Designing a minibinder against a putative acid phosphatase

The target is a putative acid phosphatase from the Pentapetalae, a group of flowering plants, and the sequence used may be a single domain of it.

Target sequence: MLSCTTLESSKWCPGKYVTSTQCKVDSDRAIEESIVYLRTSSTLKNDGRGAWIFDIDDTLLSIVPYYKGHHFGGEKLNLSALEEWMSHGKAPALDHSLKLFNEIKARGLLIILVSSRREHLRSATIYNLLHVGSHGWTSLILRGPEDEVKGVQDFKADVRKQLMVGGYRVWGILGDQ

Starting binder, 77 residues: MKKLIKQIADIFNDLFGDDEEAQEAFEEFLDKLKEALEKSSGSVIVTVRLGEKVLVVVFFPGRNMFLFIFEPEDSSQ

Predicted structure:
């Protein structure tokens, strides 16, 4: 059942306002409403430089099956075990995120995949993405050795800045914490 | 929450810059986001407009995920 409540700023100036809308729906339906917004209200135009950035883990690919095997947060993160699981390339897609991915792709916009996964997982990650139906992205950016000393947020910020220096305009981001 | 707020601030500053007008808009945006998150576990949509620039933020608290949609200045022309 879809239920949305709008929360708005009471202050309106020409060219300045903040509004909020709260929807009492699961996340999958909220992604679907975002797709509707893109189709009906967005004025984005493909000028060859518009790009969207997507995270991978818990955005396009679910790592819930890994956590089920490790009792859903009953264990502290073991990076080596997580990366071994990822190396099998068998994470399932988050279907609604993939729908958004396909909507952006259908508009001809550039799609940049960015992940905290380390470079040695590149082949397994590509295999996983292709098998769940995520293909046609422009670039896949993983953490090289130089990037591993950064916090994940700093790494992602650096990727955004590098894209802008390269002449791309970031028109959307789907990511997790 | 602190990690999410840091990430949002970085993205906001990348998109809108950090001049006085952008900082005021960011503070108002953050107040609205925090208020909405305290009231519900459902998804939250917050829209910021600065001139011709529009940012739509959708936050999915059940999945710890966010979606940013940025419309550039000339989208209305």
């Amino acid at each position: 059942m879809l239920s949305c409540t709008t929360l708005e700023s009471s202050k309106w100036c020409p060219g300045k306002y903040v509004t909020s809308t709260q929807c009492k729906v699961d996340s999958d339906r909220a992604i679907e409403e975002s797709i509707v917004y893109l189709r009906t209200s967005s004025t984005l135009k493909n000028d060859g430089r518009g790009a969207w950035i997507f995270d991978i883990d818990d955005t396009l690919l679910s790592i819930v099956p890994y956590y089920k095997g490790h009792h859903f947060g009953g264990e502290k993160l073991n990076l080596s075990a997580l990366e071994e699981w990822m190396s099998h390339g068998k994470a399932p897609a988050l279907d609604h995120s993939l729908k958004l991915f396909n909507e952006i792709k259908a508009r001809g916009l550039l799609i940049i995949l960015v992940s905290s996964r380390r470079e040695h997982l590149r082949s397994a990650t590509i295999y996983n993405l292709l098998h769940v139906g995520s293909h046609g992205w422009t670039s896949l950016i993983l953490r090289g050795p130089e990037d591993e000393v950064k916090g994940v947020q700093d790494f992602k910020a650096d990727v955004r800045k590098q894209l802008m220096v390269g002449g791309y305009r970031v028109w959307g981001i789907l990511g997790d914490q | 929450m602190k990690k999410l707020i840091k990430q949002i601030a970085d993205i906001f500053n990348d998109l809108f810059g950090d001049d006085e007008e952008a900082q005021e808009a960011f503070e108002e945006f953050l107040d609205k986001l925090k208020e909405a998150l305290e009231k519900s576990s459902g998804s939250v949509i917050v829209t910021v407009r600065l001139g011709e620039k529009v940012l739509v933020v959708v936050f999915f608290p059940g999945r710890n995920m966010f979606l940013f949609i940025f419309e550039p200045e000339d989208s209305s022309q």

The site combines a target strand, running roughly from Trp171 to Asp176, with a helical face that includes Ser27, Ala30, Ile31, Tyr37 and Leu38. The binder's third strand pairs with the target strand through backbone hydrogen bonds, while its first helix lies against the target's Gln153 and Arg160. All structures and binding outcomes here are predicted, and none is measured. Each trial mutates the best design so far, called the parent sequence, and mutations carry forward only if the variant outranks it.

Trial 1 makes E28Q, A36P and I69H. The binder's Glu28 touches target Val18, Ala36 grazes target Gln22, and Ile69 nestles among the target's Tyr37, Leu38 and Trp52. The variant ranks worse. The binder shifts, Gln28 has no steady partner, and His69 trades the old packing for a backbone hydrogen bond to target Trp171. A polar ring probably suits this hydrophobic patch poorly.

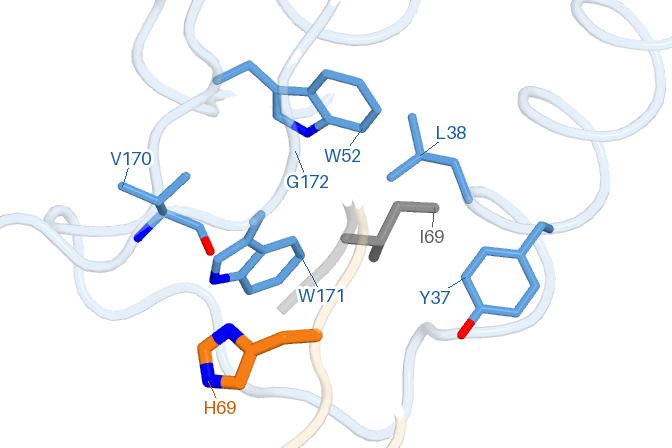
I69H beside target Tyr37, Leu38 and Trp52, with the old side chain gray, the new one orange and target residues blue. These views use one predicted model apiece and draw its polar contacts as dashes; the text goes by what most predictions agree on, which may be fewer bonds.

Trial 2 combines E28R, L67V and F68W. Glu28 rests on target Val18. In the binder's third strand, Leu67 meets the target's Trp52, Leu100 and Leu174, and Phe68 pairs with and leans on target Ile173. Predicted affinity falls. The variant cannot be placed reliably on the target, so no contacts explain the loss.

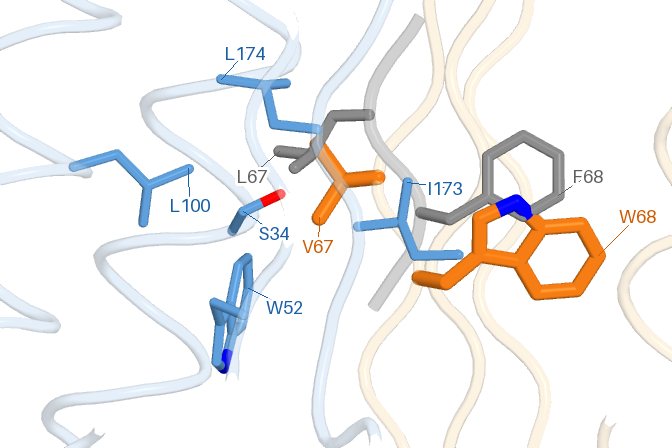
F68W and L67V with target Trp52, Leu100, Ile173 and Leu174.

Trial 3 introduces L50K and F68M. Leu50, in the binder's first strand, touches target Lys16, and Phe68 lies against target Ile173. This variant ranks better and becomes the parent sequence. Lys50 now touches target Val18, and Met68 keeps only the backbone bond to Ile173. The binder settles differently, bringing its Leu15 onto target Met164. A flexible methionine may allow this, though the mutations cannot be credited separately.

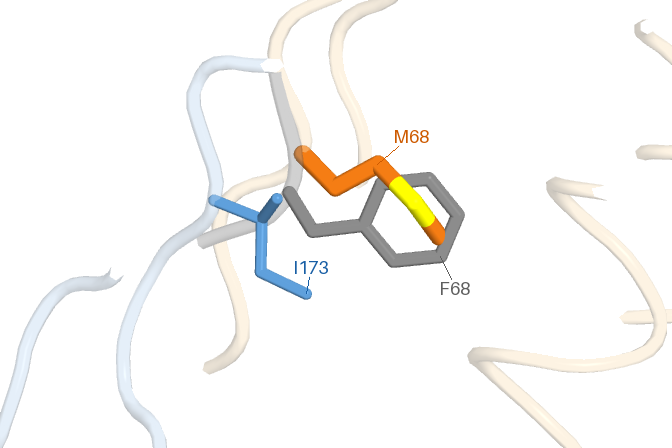
F68M next to target Ile173.

Trial 4 tests E28Y, V44T and L67M. Glu28 contacts target Val18, Val44 brushes target Cys23, and Leu67 sits against the target's Trp52, Leu100 and Leu174. The result is far inferior by the score. Tyr28 and Thr44 change little at the interface, while Met67 keeps leucine's partners and adds the target's Ile31 and Ser34. Leucine's branched shape may matter more than extra reach.

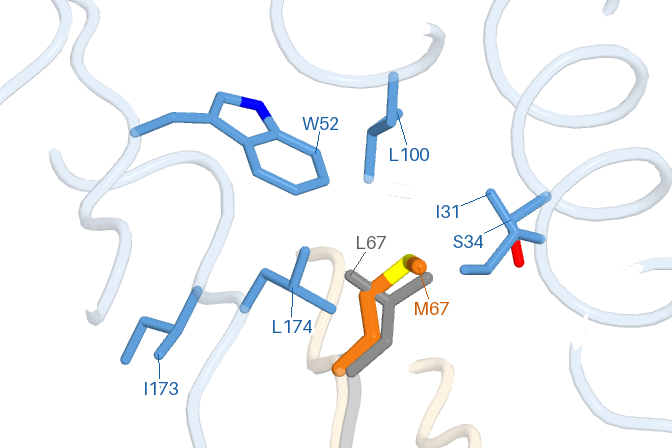
L67M among target Ile31, Ser34, Trp52, Leu100 and Leu174.

Trial 5 brings V56R, F66Y and P72E. Val56, in the binder's second strand, has no steady contact at this stage. Phe66 lies along the target's Gly175 and Asp176, and Pro72 rests on target Trp171. Predicted affinity rises, and all three mutations carry forward. In a shifted pose, Arg56 reaches target Tyr37, Tyr66 keeps the old contacts, and Glu72 forms a salt bridge with target Arg169. The added packing and charge pairing are plausible sources of the gain.

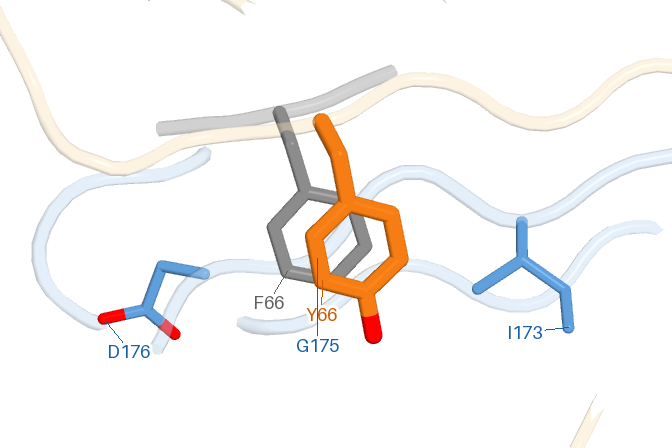
F66Y alongside target Ile173, Gly175 and Asp176.

Trial 6 pairs Q7K with R56T. Gln7, in the binder's first helix, touches target Gln153, and Arg56 leans on target Tyr37. The pair ranks worse. Lys7 adds hydrogen bonds to the backbone of the target's Asp176 and Gln177, but Thr56 loses Tyr37. Threonine may be too short, at a cost the new bonds do not repay.

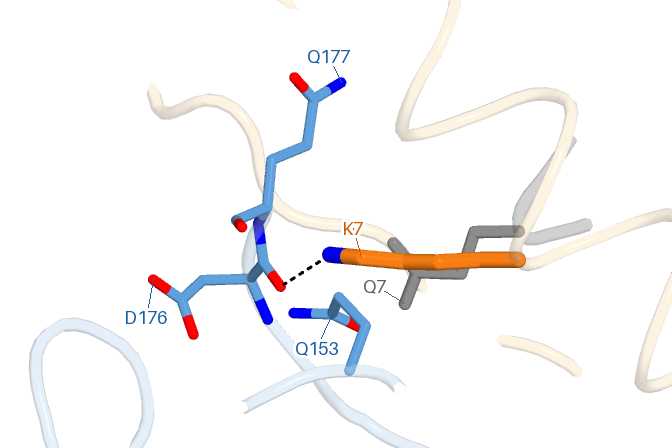
Q7K with target Gln153, Asp176 and Gln177.

Trial 7 makes R63K and Q77K. The binder's loop residue Arg63 touches target Leu94, and its terminal Gln77 skims target Lys45. By the score, this variant is inferior. Lys63 meets target Ser27, and Lys77 has no lasting contact. The binder moves, and its first helix loses packing against the target's Lys161 and Met164, which may contribute.

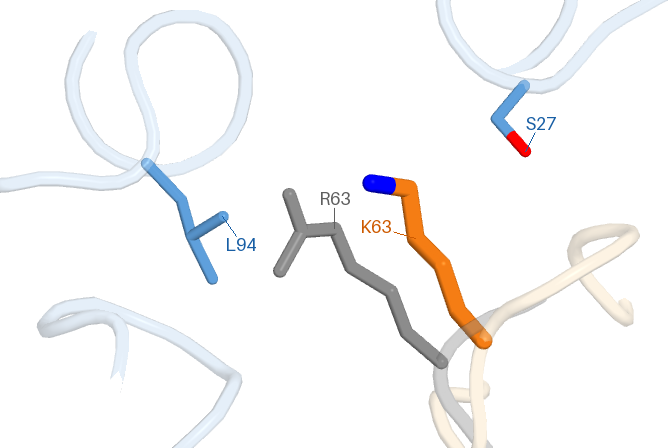
R63K near target Ser27 and Leu94, with the old binder laid onto the new pose.

Trial 8 applies D14E, M68N and E72W. Asp14 forms a salt bridge with target Arg160 and touches target Lys161, Met68 pairs with target Ile173, and Glu72 bridges to target Arg169. Predicted affinity falls sharply. Glu14 keeps its salt bridge and Asn68 its backbone bond, but Trp72 finds no steady partner. Losing that charge pair and putting a polar amide beside Ile173 are both likely costs.

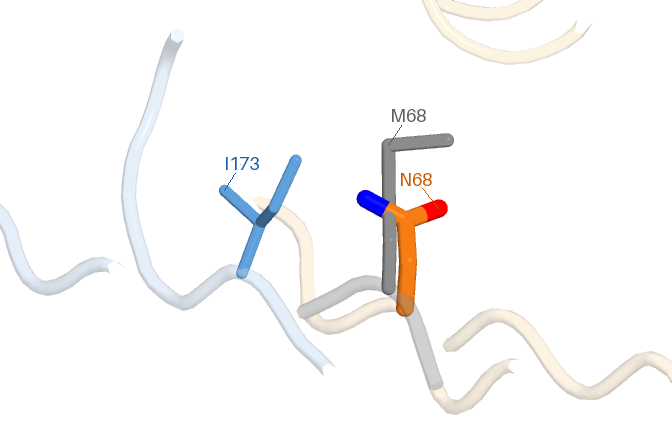
M68N beside target Ile173.

Trial 9 joins D14E to R63W and E71W. Asp14 pairs with target Arg160, Arg63 touches target Leu94, and Glu71 hydrogen bonds to target Tyr37 while resting on target Thr43. The design ranks worse. Glu14 retains the salt bridge, Trp63 only grazes target Gln177, and Trp71 lies against Tyr37 and Thr43 without the hydrogen bond. Bulk seems a poor substitute for that polar link.

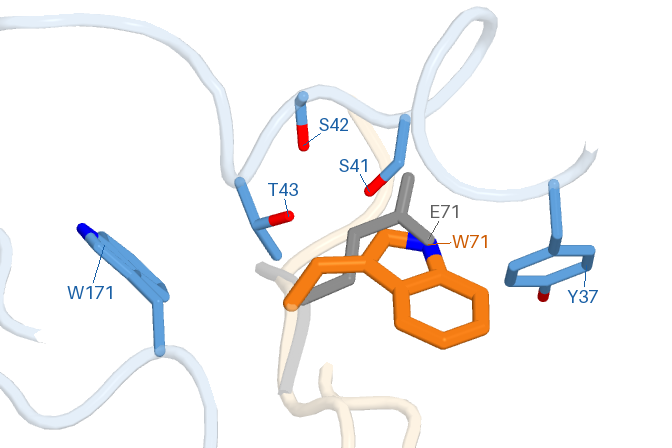
E71W with target Tyr37, Ser41, Ser42 and Thr43.

Trial 10 tests L4V, R56W and I69V. Leu4 touches target Gln177, Arg56 meets target Tyr37, and Ile69 contacts the target's Tyr37, Leu38 and Trp52. It ranks far worse. Val4 keeps its partner, and Trp56 spreads over the target's Ser34, Tyr37 and Leu38. However, Val69 loses Tyr37, and the binder's Leu67 leaves target Leu100. The large ring and shorter branch may together unseat the third strand.

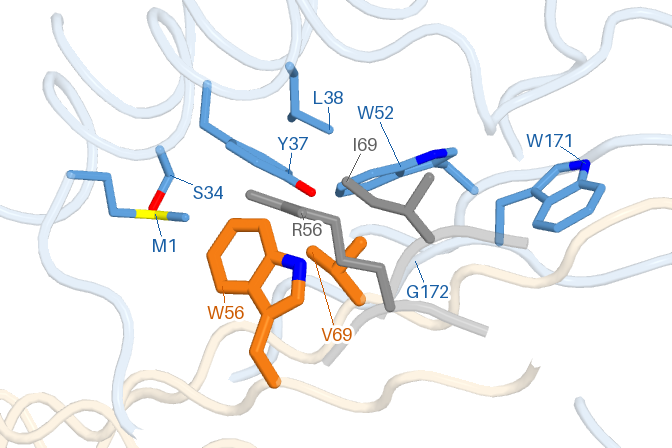
I69V and R56W against target Ser34, Tyr37, Leu38 and Trp52.

Trial 11 introduces V58T, M65R and F70L. Val58 brushes the target's Ala30 and Ser34, Met65 touches its Thr59 and Leu174, and Phe70 covers its Val170, Trp171 and Ile173. The variant is superior by the score and becomes the parent sequence. Thr58 remains peripheral, and Leu70 keeps the packing and backbone bond with Trp171. Arg65 still contacts Leu174 and hydrogen bonds to the backbone of target Asp58. Arginine's nonpolar stem and polar tip may explain the gain, although its effect is not isolated.

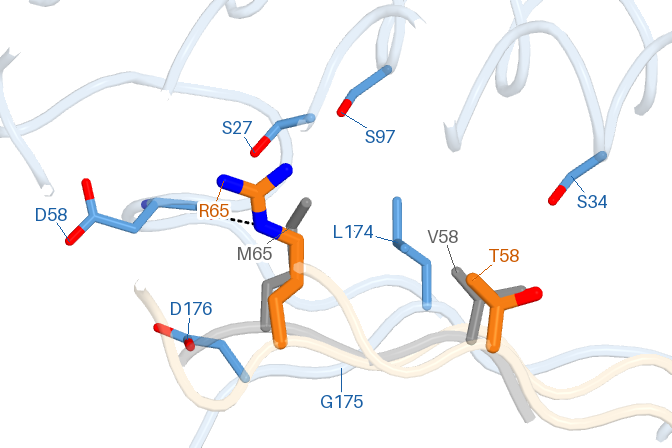
M65R and V58T with target Ser34, Asp58 and Leu174.

Trial 12 combines Q7K, F60I and the reversion L70F. Gln7 touches target Gln153, the loop residue Phe60 spans the target's Ser27, Ala30, Ile31 and Leu174, and Leu70 lies on target Trp171. Predicted affinity falls. Lys7 gains target Gln177 and Phe70 regains target Ile173, but Ile60 misses Leu174, and the binder's Asn64 loses its backbone bond to Gln177. Position 60 may need a ring to bridge the target's helix and strand.

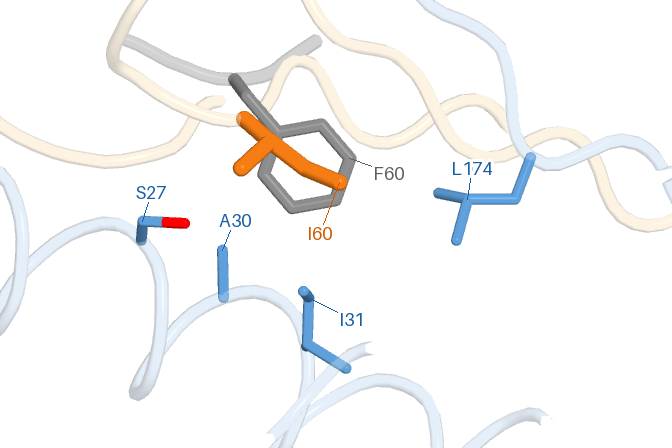
F60I facing target Ser27, Ala30, Ile31 and Leu174.

Trial 13 makes F16K and F60D. The binder's Phe16 has no steady target contact, while its Phe60 covers the patch just described. This pair ranks worse. Lys16 also stays off the target, and in a shifted pose Asp60 retains only target Ser27. A carboxylate probably fits this largely nonpolar surface badly, and Lys16 might also disturb the binder's own fold.

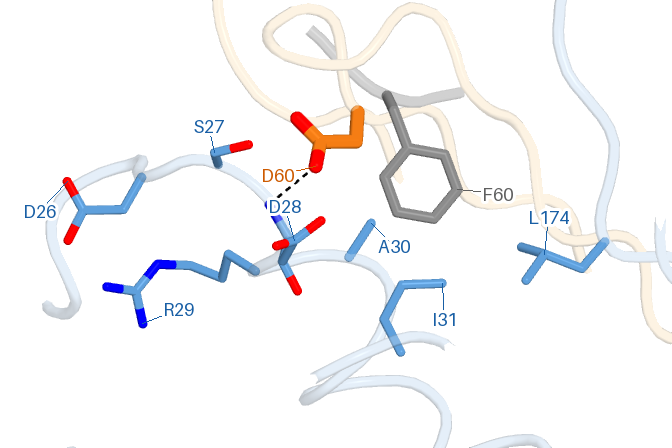
F60D near target Ser27, Ala30, Ile31 and Leu174.

Trial 14 applies S43T, V48K and R49Q, in and near the binder's first strand. Ser43 grazes target Ala30, while Val48 and Arg49 no longer hold steady contacts. By the score, the variant is far inferior. The pose changes: Thr43 forms a backbone bond with target Leu7, Lys48 touches target Leu2, and Gln49 skims target Met1. These contacts do not explain the drop.

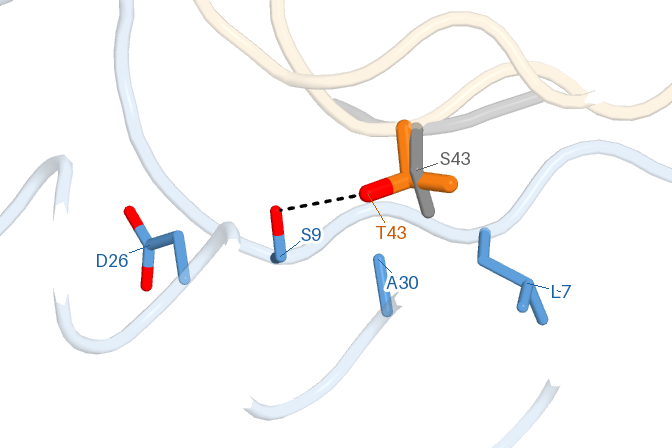
S43T with target Leu7, Ser9, Asp26 and Ala30.

Trial 15 brings R63D, N64D and L67E. The binder's Arg63 now lacks a steady partner, Asn64 makes a backbone bond with target Gln177, and Leu67 meets the target's Trp52, Leu100 and Leu174. Predicted affinity falls steeply. No dependable model of the complex emerges, but burying a charge at position 67 is a likely penalty.

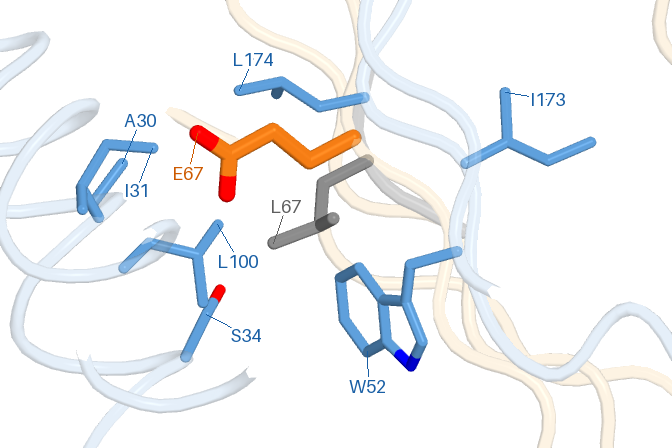
L67E near target Trp52, Leu100 and Leu174, with the variant laid onto the earlier design's pose.

Trial 16 tests F60Q, L67Q and E72H. The binder's Phe60 and Leu67 both contact target Leu174 and its hydrophobic neighbors, and Glu72 pairs with target Arg169. The variant ranks far worse. Its position on the target is uncertain, so we can only infer that it sacrifices both hydrophobic packing and the salt bridge.

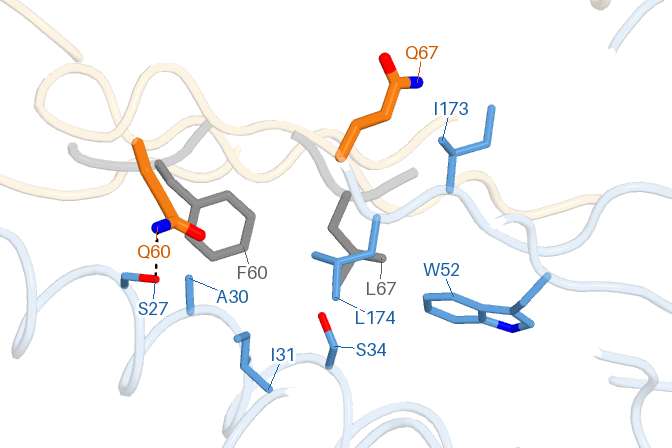
L67Q and F60Q with target Ala30, Ile31, Trp52 and Leu174.

The best design overall comes from trial 11 and carries L50K, V56R, V58T, M65R, F66Y, F68M, F70L and P72E. It ranks far better than the start, and its interface is predicted with confidence.

Final sequence: MKKLIKQIADIFNDLFGDDEEAQEAFEEFLDKLKEALEKSSGSVIVTVRKGEKVLRVTFFPGRNRYLMILEEEDSSQ

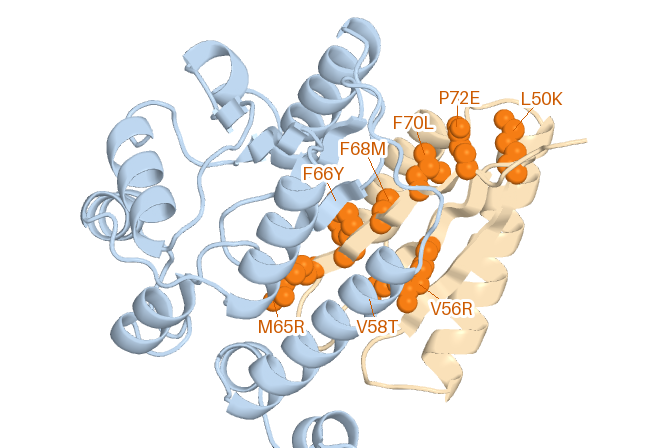
The whole final complex, with the target pale blue, the binder pale orange and side chains that differ from the start as orange spheres.

The predictions favor a binder whose residues 64, 66, 68 and 70 pair, backbone to backbone, with the target's Gln177, Gly175, Ile173 and Trp171. Around this pairing they favor well-fitted hydrophobic side chains: Phe60 across the target's Ala30, Ile31 and Leu174, Leu67 against its Trp52, Leu100 and Leu174, and Ile69 against its Tyr37, Leu38 and Trp52. Methionine and leucine suffice at binder positions 68 and 70.

At the margins they favor matched polar groups: Asp14 for the target's Arg160 and Lys161, Glu72 for its Arg169, Glu71 for its Tyr37 and Ser41, and Arg65 for the backbone of its Asp58, with the binder's long Arg56 reaching Tyr37. They disfavor polar or reshaped residues at binder positions 60, 67 and 69, and tryptophan at 56, 68, 71 or 72. Because every trial changes several residues, each preference remains an inference, and extra contacts alone do not promise higher predicted affinity.